# Tuning a nanobody against ribosomal protein uS15

The target is uS15, a protein of the bacterial small ribosomal subunit. The site is mostly helical, with exposed hydrophobic side chains, basic residues and a short loop.

Target sequence: MISKQEKKLLVKKYGKNEKDTGNAFVQVALLTHDIEKLKPHFQANPKDFHSRRGFLAKITQRKTLLAYLKKNDPETYLKCLEEFKLRK

Starting nanobody (VHH): QVQLVESGGGLVQSGDSLRLSCTASGRISEMLWIGWYRQAPGKRRELVADINQKGKPNYADSVKGRFTISRDNTKDTVYLQMNSLKPEDTAVYYCNALHLESLDEYWGKGTQVTVSS

Modelled complex:
């Protein structure tokens, strides 16, 4: 879904360095990018059943990470909401 | 918070028709998709039919030609017309929607459809 080059730029932009892929803020950024790229696909292609499961999984993964951040690192949680224009 | 309320389920005989309705407390035009899943006892929940935000329908192979999904955006209601019902169609039918912008997923409580042979 996301290209290697796009992933590299996002990890660099939101992480401590290009290799900071385990950072929760970075993981939310990557998931958000994937989710937003997939939305128009489902508006155009309702029958892509297998991609639907993966799309829903990404939404769930992001929700889980945000719930973890809300409990354990509220400052980063709030930064995620602001940066990615998400609702509490 | 969107609420989905199903109606129209019941007990019918093989070959009969039923029409299910799902009324939303929010705007169905704002859903990336809205439609129907079903779950028979001891089986996995499966997609039956849905309509995406642009009004394009999607059907499971097992119901194509027998079921028709439609919507009325002014009433925020989605309909499932079920013709030529078979005992294999017996299940709890659930309304399901995913909101386009918030990505919140909504489920109704379900309505029982029972098709006797």
């Amino acid at each position: 879904m996301i290209s290697k080059q796009e992933k590299k730029l996002l990890v660099k932009k939101y992480g401590k360095n290009e290799k900071d892929t385990g950072n929760a803020f970075v993981q939310v950024a990557l998931l958000t990018h994937d989710i937003e790229k997939l939305k128009p696909h489902f508006q155009a292609n309702p029958k892509d059943f297998h991609s639907r499961r993966g799309f829903l999984a990404k939404i769930t993964q992001r929700k889980t990470l945000l719930a973890y951040l809300k409990k354990n690192d509220p400052e980063t949680y709030l930064k995620c909401l602001e940066e990615f224009k998400l609702r509490k | 918070q969107v609420q989905l309320v199903e109606s129209g389920g019941g007990l019918v005989q093989s070959g009969d028709s039923l029409r299910l309705s799902c009324t939303a407390s929010g705007r169905i035009s704002e859903m990336l998709w809205i439609g129907w899943y079903r779950q028979a006892p001891g089986k996995r929940r499966e997609l039956v039919a849905d309509i995406n935000q642009k009004g394009k329908p999607n059907y499971a192979d097992s119901v194509k030609g027998r079921f028709t999904i439609s919507r009325d955006n002014t009433k925020d209601t989605v309909y499932l017309q079920m013709n030529s019902l078979k005992p294999e169609d017996t299940a709890v039918y659930y309304c399901n929607a995913l909101h386009l912008e918030s990505l919140d997923e909504y489920w109704g409580k379900g309505t029982q459809v029972t098709v006797s042979s």

Numbering is sequential along each chain, not by an antibody scheme. Target Phe42, Phe55 and Leu56 form a hydrophobic patch near Arg52, and the target loop carries Pro46 and Lys47. The nanobody meets them mainly through its binding loops, CDR1, CDR2 and CDR3.

All structures and binding changes here are computed from predicted interfaces, not measured. Every mutation is in the binder, and each mutant is built on and compared with the current lead, the best design so far.

## Leu32 to Ile, Asn52 to Thr, Asn58 to His

In CDR1, Leu32 rests against target Phe42, Gln43 and Phe55. In CDR2, Asn52 hydrogen-bonds to the target backbone at Phe42 and Gln43, and Asn58 touches target Pro46 and Lys47.

The mutant ranks better and becomes the current lead. Ile32 keeps the same partners, Thr52 bonds to the target Gln43 backbone and touches Ala44 and Asn45, and His58 retains only target Pro46. Binder Gln53 and Lys54 gain backbone bonds to target Gln43, while framework Leu47 loses target Phe49. A closer-fitting CDR2 may explain the gain, but no single mutation can take credit.

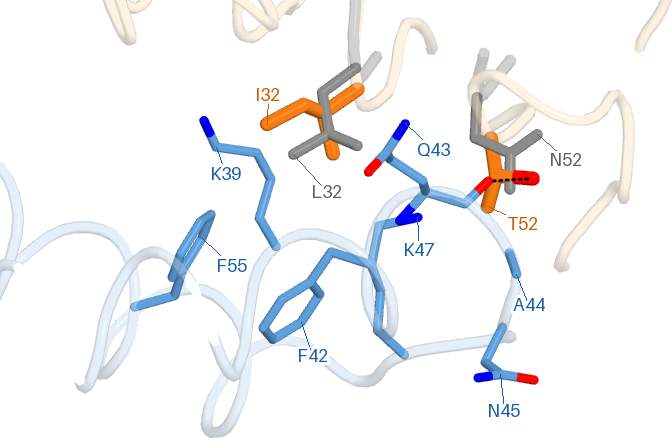
Asn52 to Thr and Leu32 to Ile, old side chains gray and new orange, with target residues including Phe42 and Gln43 blue. Only one of the repeated predictions is pictured each time, with dashes for its possible hydrogen bonds; the description keeps to bonds found in a majority of the models.

## Asn96 to Gln, Glu101 to Ser

In CDR3, Asn96 only grazes target Arg52, as Glu101 does target Arg87.

This pair ranks far worse, and the complex cannot be reliably predicted. Such faint contacts do not explain the drop.

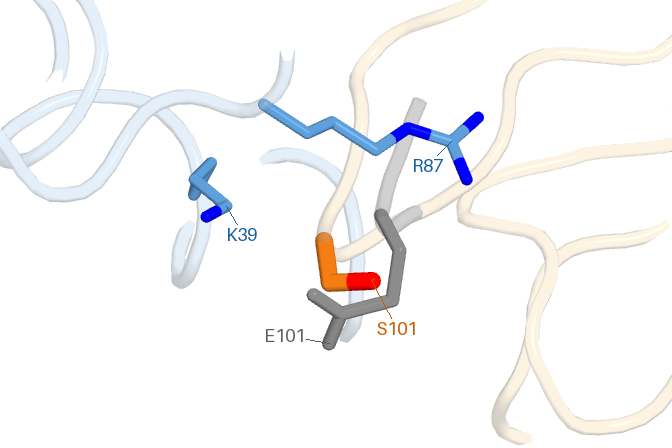
Glu101 to Ser, with target Lys39 and Arg87.

## Leu98 to Glu, Leu100 to Met

CDR3's Leu98 covers target Phe55 and Leu56, while Leu100 lies against target Lys39 and Gln43.

The result ranks far worse, with no dependable placement on the target. Burying a charged glutamate against hydrophobic residues is a likely cost, though methionine may contribute.

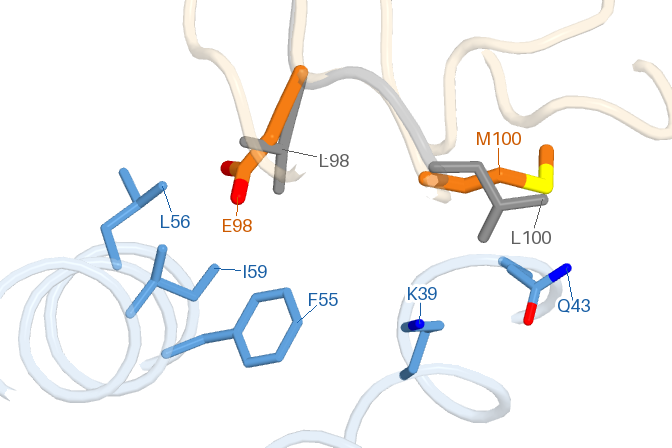
Leu98 to Glu and Leu100 to Met, overlaid on the lead's pose by target Lys39, Phe55 and Leu56.

## Lys56 to Tyr, Leu98 to Tyr

Lys56 in CDR2 touches target Pro46, and Leu98 sits on the hydrophobic patch.

With both tyrosines, the design ranks far worse and its docking is uncertain. Either ring may be too bulky for its space.

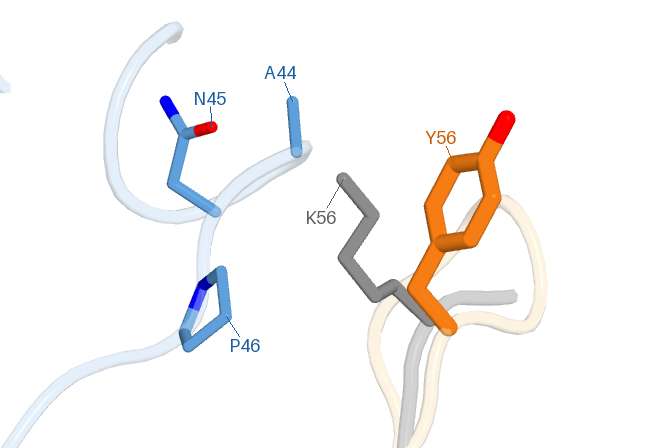
Lys56 to Tyr, overlaid on the lead's pose by target Ala44, Asn45 and Pro46.

## Trp33 to Ser, Asp50 to Glu

Trp33 in CDR1 spans target Phe42, Arg52, Phe55 and Leu56. Asp50 in CDR2 forms a salt bridge with that arginine.

The mutant ranks far worse and lacks a clear binding mode. Glutamate keeps the charge, so losing the broad indole ring is the likelier cause.

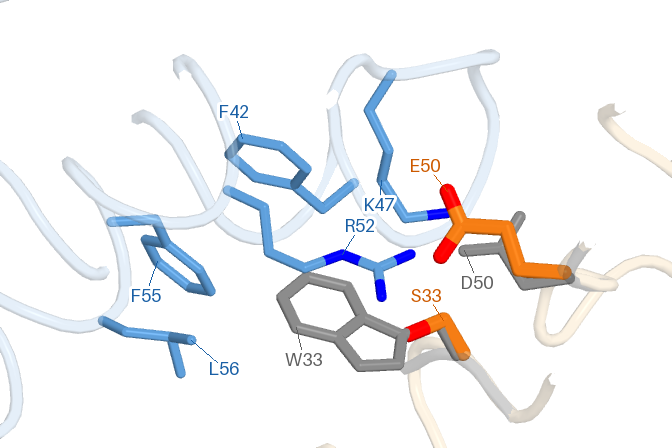
Trp33 to Ser and Asp50 to Glu, overlaid on the lead's pose by target Phe42, Arg52 and Phe55.

## Trp33 to Phe, Lys54 to Gly

Trp33 lies across the patch, while Lys54 touches target Gln43 and Ala44 and bonds backbone to backbone with the former.

This combination ranks far worse, leaving no trustworthy pose. Phenylalanine may underfill the space, or glycine may loosen CDR2.

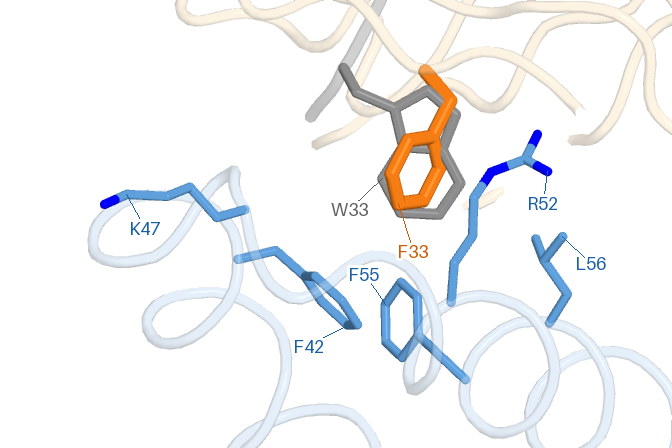
Trp33 to Phe, with target Phe42, Arg52, Phe55 and Leu56.

## Asp50 to Asn, Thr52 to Arg

Asp50 pairs with target Arg52, and the binder's Thr52 bonds to the target Gln43 backbone.

Together the mutations rank far worse. Asn50 makes no lasting contact, and the new arginine bonds to the target backbone at Phe42 and Asn45. Binder Leu47 regains target Phe49, but binder Lys56 loses target Pro46. The new bonds apparently cannot offset a shifted loop or the broken link to target Arg52.

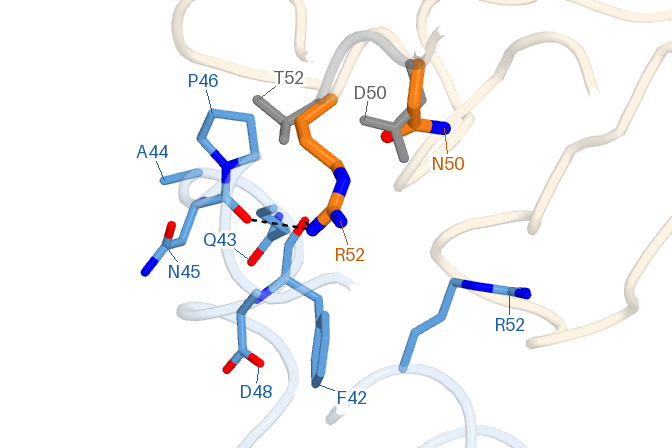
Thr52 to Arg and Asp50 to Asn, with target Phe42, Asn45 and Arg52.

## Thr52 to Trp, Lys56 to Thr

Thr52 nestles against target Gln43, Ala44 and Asn45, with Lys56 on target Pro46.

The mutant ranks far worse and cannot be placed with confidence. Tryptophan plausibly crowds the target backbone.

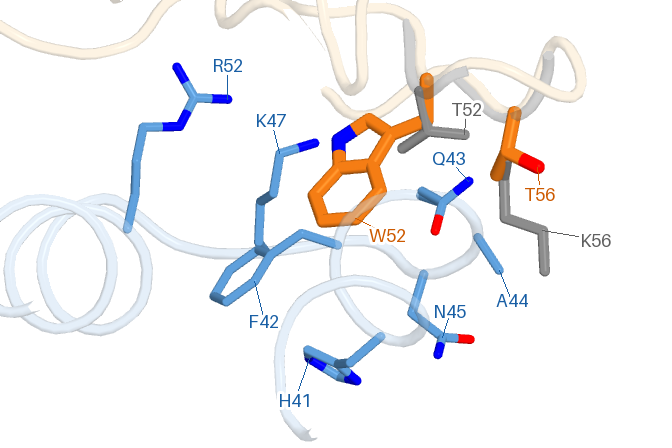
Thr52 to Trp and Lys56 to Thr, overlaid on the lead's pose by target Gln43, Ala44 and Asn45.

## Asp50 to Ser, Thr52 to Ala, Leu98 to His

The old residues hold, respectively, target Arg52, the Gln43 backbone, and Phe55 with Leu56.

Replacing them ranks far worse, and no convincing complex emerges. Polar bonding and hydrophobic packing probably suffer together.

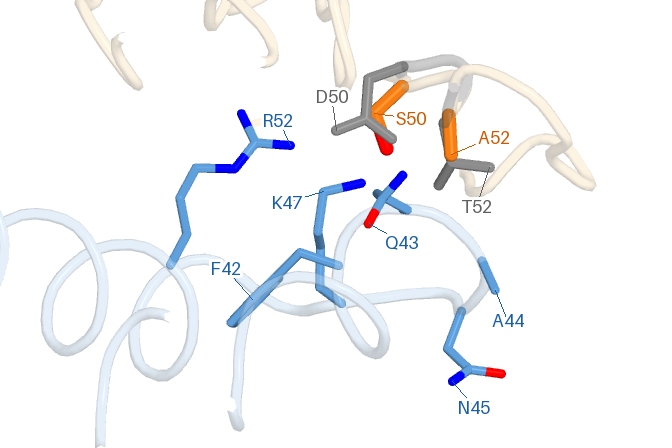
Thr52 to Ala and Asp50 to Ser, overlaid on the lead's pose by target Gln43 and Arg52.

## Asp50 to Thr, Pro57 to Ile

Asp50 supplies the salt bridge to target Arg52, whereas Pro57, also in CDR2, has no consistent partner.

This mutant ranks better, and both mutations carry forward. Thr50 hydrogen-bonds to target Arg52 and packs against it, while Ile57 just brushes target Pro46. Binder Leu47 recovers target Phe49, and binder His58 adds target Lys47 and Phe49. The salt bridge thus appears dispensable. Threonine's mix of hydroxyl and methyl may suit the arginine, or removing proline may let CDR2 settle.

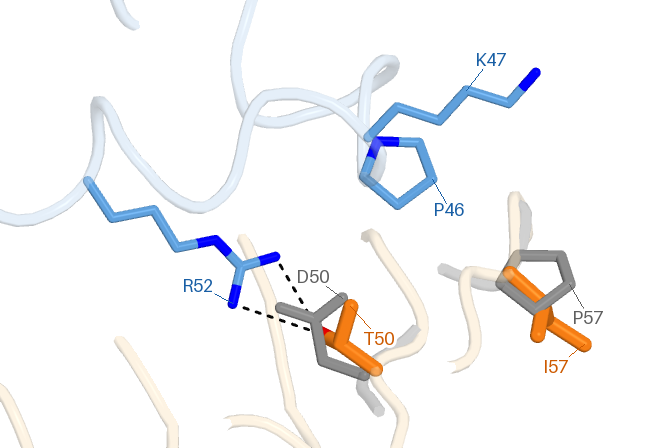
Asp50 to Thr and Pro57 to Ile, with target Pro46, Lys47 and Arg52.

## Gln53 to Asn, Leu103 to Ala

Gln53 packs against and hydrogen-bonds to target Gln43. In CDR3, Leu103 touches target Lys39 and Ile59, and its backbone bonds to target Lys63.

Shortening both ranks far worse, with the pose unresolved. Asparagine may fall short of its partner, and alanine offers little hydrophobic surface.

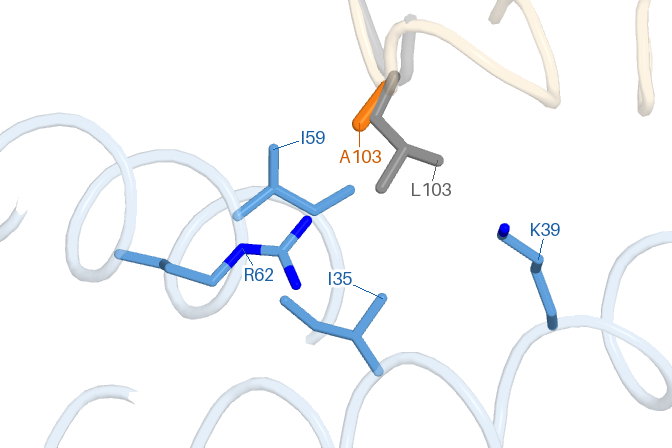
Leu103 to Ala, overlaid on the lead's pose by target Ile35, Lys39 and Ile59.

## Thr52 to Val, Leu98 to His, Leu103 to Ser

Thr52 bonds to the target Gln43 backbone, while the leucines cover target Phe55, Leu56, Lys39 and Ile59.

The design ranks far worse and yields no reliable interface. Valine lacks threonine's hydroxyl and both leucines turn polar, so any of these could be responsible.

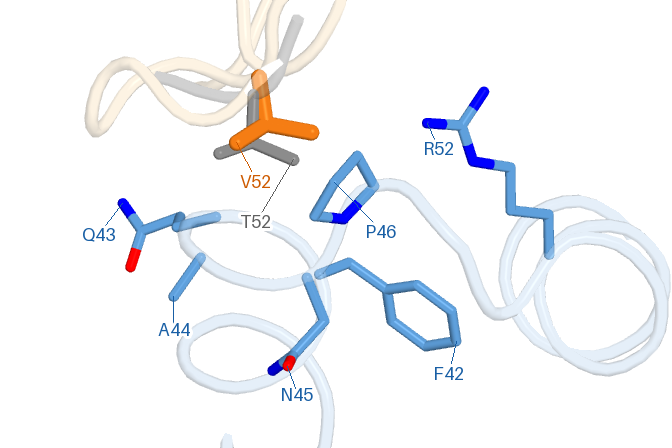
Thr52 to Val, with target Gln43, Ala44 and Pro46.

## His58 to Tyr, Leu100 to Ile, Asp104 to Tyr

His58 contacts target Pro46, Lys47 and Phe49, and Leu100 meets target Lys39 and Gln43. CDR3's Asp104 forms a salt bridge with target Lys63.

The mutant ranks worse. Tyr58 keeps only target Pro46, Ile100 touches target Gln43 and bonds through its backbone to target Lys39, and Tyr104 merely leans on target Lys63. Reduced loop contact and the missing charge pair are both plausible costs.

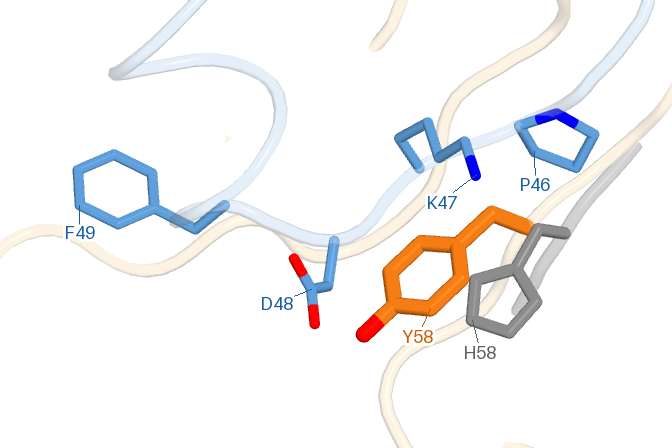
His58 to Tyr, with target Pro46, Lys47 and Phe49.

## Ile32 to His, Lys54 to Phe, His58 to Glu

Ile32 touches target Phe42 and Gln43, Lys54 meets target Gln43 and Ala44, and His58 lies along the target loop.

This set ranks far worse, with no firm docking prediction. A polar histidine beside target Phe42 may be unfavorable, but the effects cannot be separated.

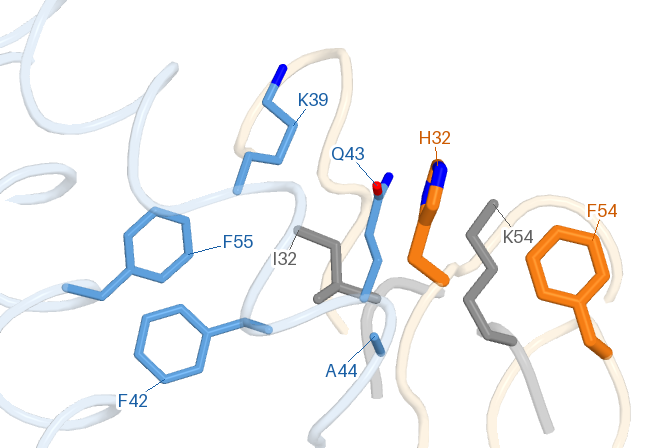
Ile32 to His and Lys54 to Phe, with target Phe42, Gln43 and Ala44.

## Ile32 to Ser, Leu100 to Trp

Both old residues touch target Gln43, with Ile32 also on target Phe42 and Leu100 on target Lys39.

The mutant ranks far worse, and its placement is doubtful. Serine may leave the patch uncovered, while tryptophan may crowd the helix.

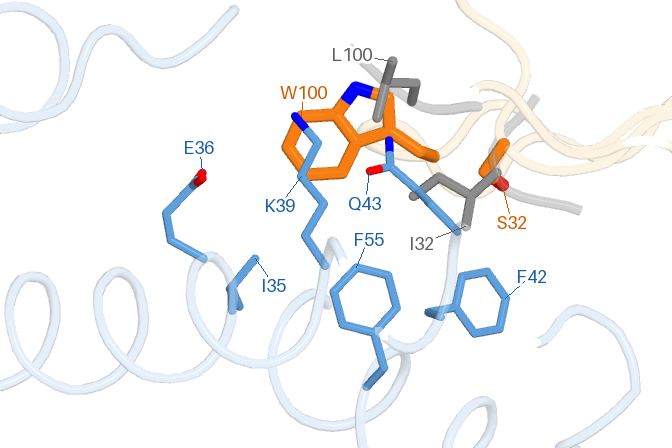
Leu100 to Trp and Ile32 to Ser, with target Lys39, Phe42 and Gln43.

## Thr50 to Glu, Thr52 to Tyr, Lys56 to Met

Thr50 engages target Arg52, Thr52 bonds to the target Gln43 backbone, and Lys56 touches target Ala44 and Pro46.

Against the current lead, this ranks far worse. Glu50 forms a salt bridge with target Arg52, and binder Tyr37 adds a hydrogen bond to it. However, Tyr52 and Met56 touch only target Pro46, and binder His58 loses its contacts. A bulky residue at position 52 may push CDR2 away, outweighing the charge pair.

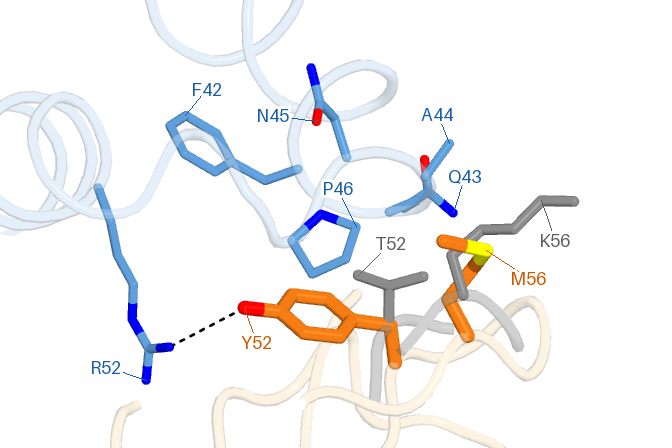
Thr52 to Tyr and Lys56 to Met, with target Gln43, Ala44 and Pro46.

## Trp33 to Tyr, Gln53 to Arg, His58 to Phe

Trp33 covers the patch, Gln53 holds target Gln43, and His58 reaches target Pro46, Lys47 and Phe49.

The trio ranks far worse. Tyr33 retains only target Arg52, and Phe58 only target Pro46. Binder Arg53 still hydrogen-bonds to target Gln43, but without the backbone pairing. Uncovering the patch probably matters, suggesting that an aromatic ring alone cannot replace tryptophan.

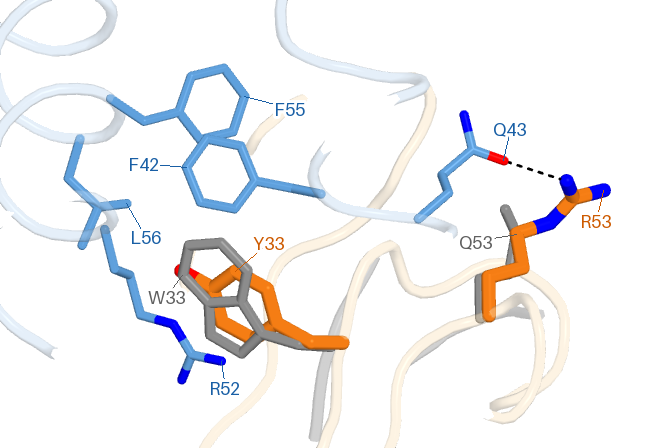
Trp33 to Tyr and Gln53 to Arg, with target Phe42, Gln43, Arg52 and Phe55.

## Lys54 to Pro, Leu100 to Ser

Lys54 touches target Ala44 and shares a backbone bond with target Gln43. Leu100 rests on target Lys39 and Gln43.

The mutant ranks better and takes over as the current lead. Pro54 sits against target Gln43, and the Ser100 backbone bonds to target Lys39. Binder positions 53 and 54 lose their backbone bonds, and some CDR2 packing disappears, so contacts alone do not explain the gain. Proline may stiffen the loop, or shedding a lysine may suit this basic target.

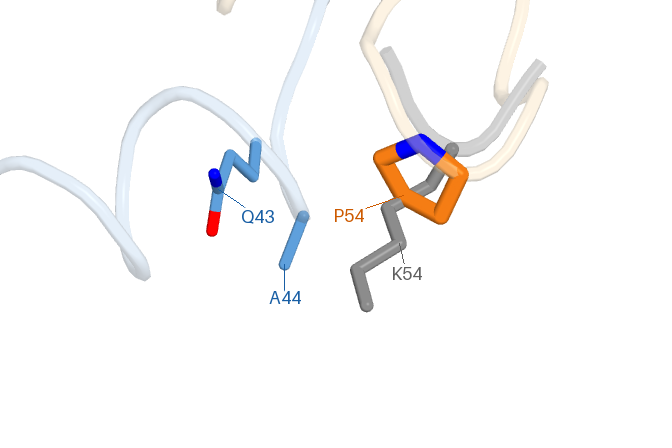
Lys54 to Pro, with target Gln43 and Ala44.

## Ile32 to Thr, Ile57 to Val, Leu98 to Pro

Ile32 now touches target Lys39, Phe42 and Phe55. Ile57 skims target Pro46, and Leu98 covers target Phe55 and Leu56.

These mutations rank far worse, without a credible pose. Proline may distort CDR3, while threonine may thin the hydrophobic contact.

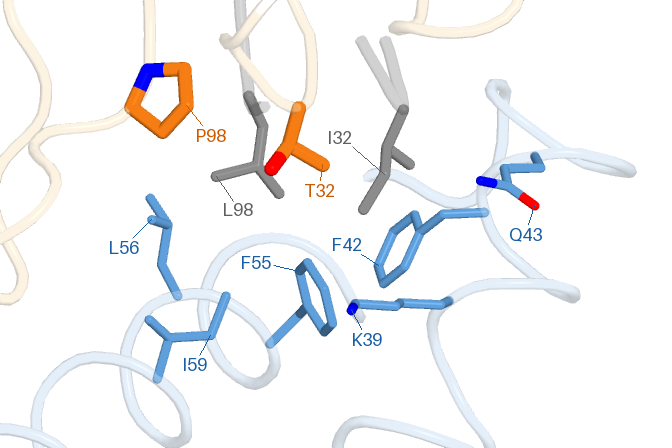
Ile32 to Thr and Leu98 to Pro, with target Phe42, Phe55 and Leu56.

## What uS15 wants from a binder

The best design is the lead that gains Pro54 and Ser100, on top of Ile32, Thr50, Thr52, Ile57 and His58. It ranks far better than the start, with a confidently predicted interface.

Final sequence: QVQLVESGGGLVQSGDSLRLSCTASGRISEMIWIGWYRQAPGKRRELVATITQPGKIHYADSVKGRFTISRDNTKDTVYLQMNSLKPEDTAVYYCNALHSESLDEYWGKGTQVTVSS

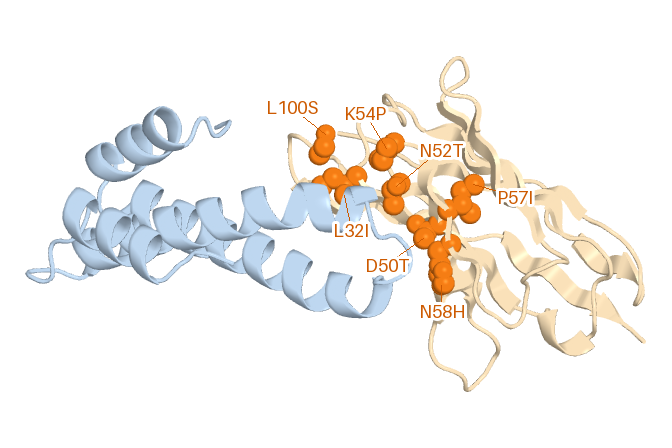
The final complex, target pale blue and binder pale orange, with side chains that differ from the start as orange spheres.

The predictions favor a hydrophobic center, with binder Ile32, Trp33 and Leu98 over target Phe42, Phe55 and Leu56, and binder Leu103 on target Ile59. Every mutant that alters Trp33, Leu98 or Leu103 ranks far worse, although none changes one alone.

Around that center, they favor compact hydrogen-bonding side chains: Thr50 for target Arg52 and Thr52 for the target Gln43 backbone. Binder His58 spans target Pro46, Lys47 and Phe49, and binder Asp104 pairs with target Lys63. Proline at binder position 54 with serine at 100 also suits the site.

For better predicted binding, avoid shrinking the hydrophobic center or making it polar, placing bulk at binder position 52, or adding a salt bridge at the expense of the surrounding fit.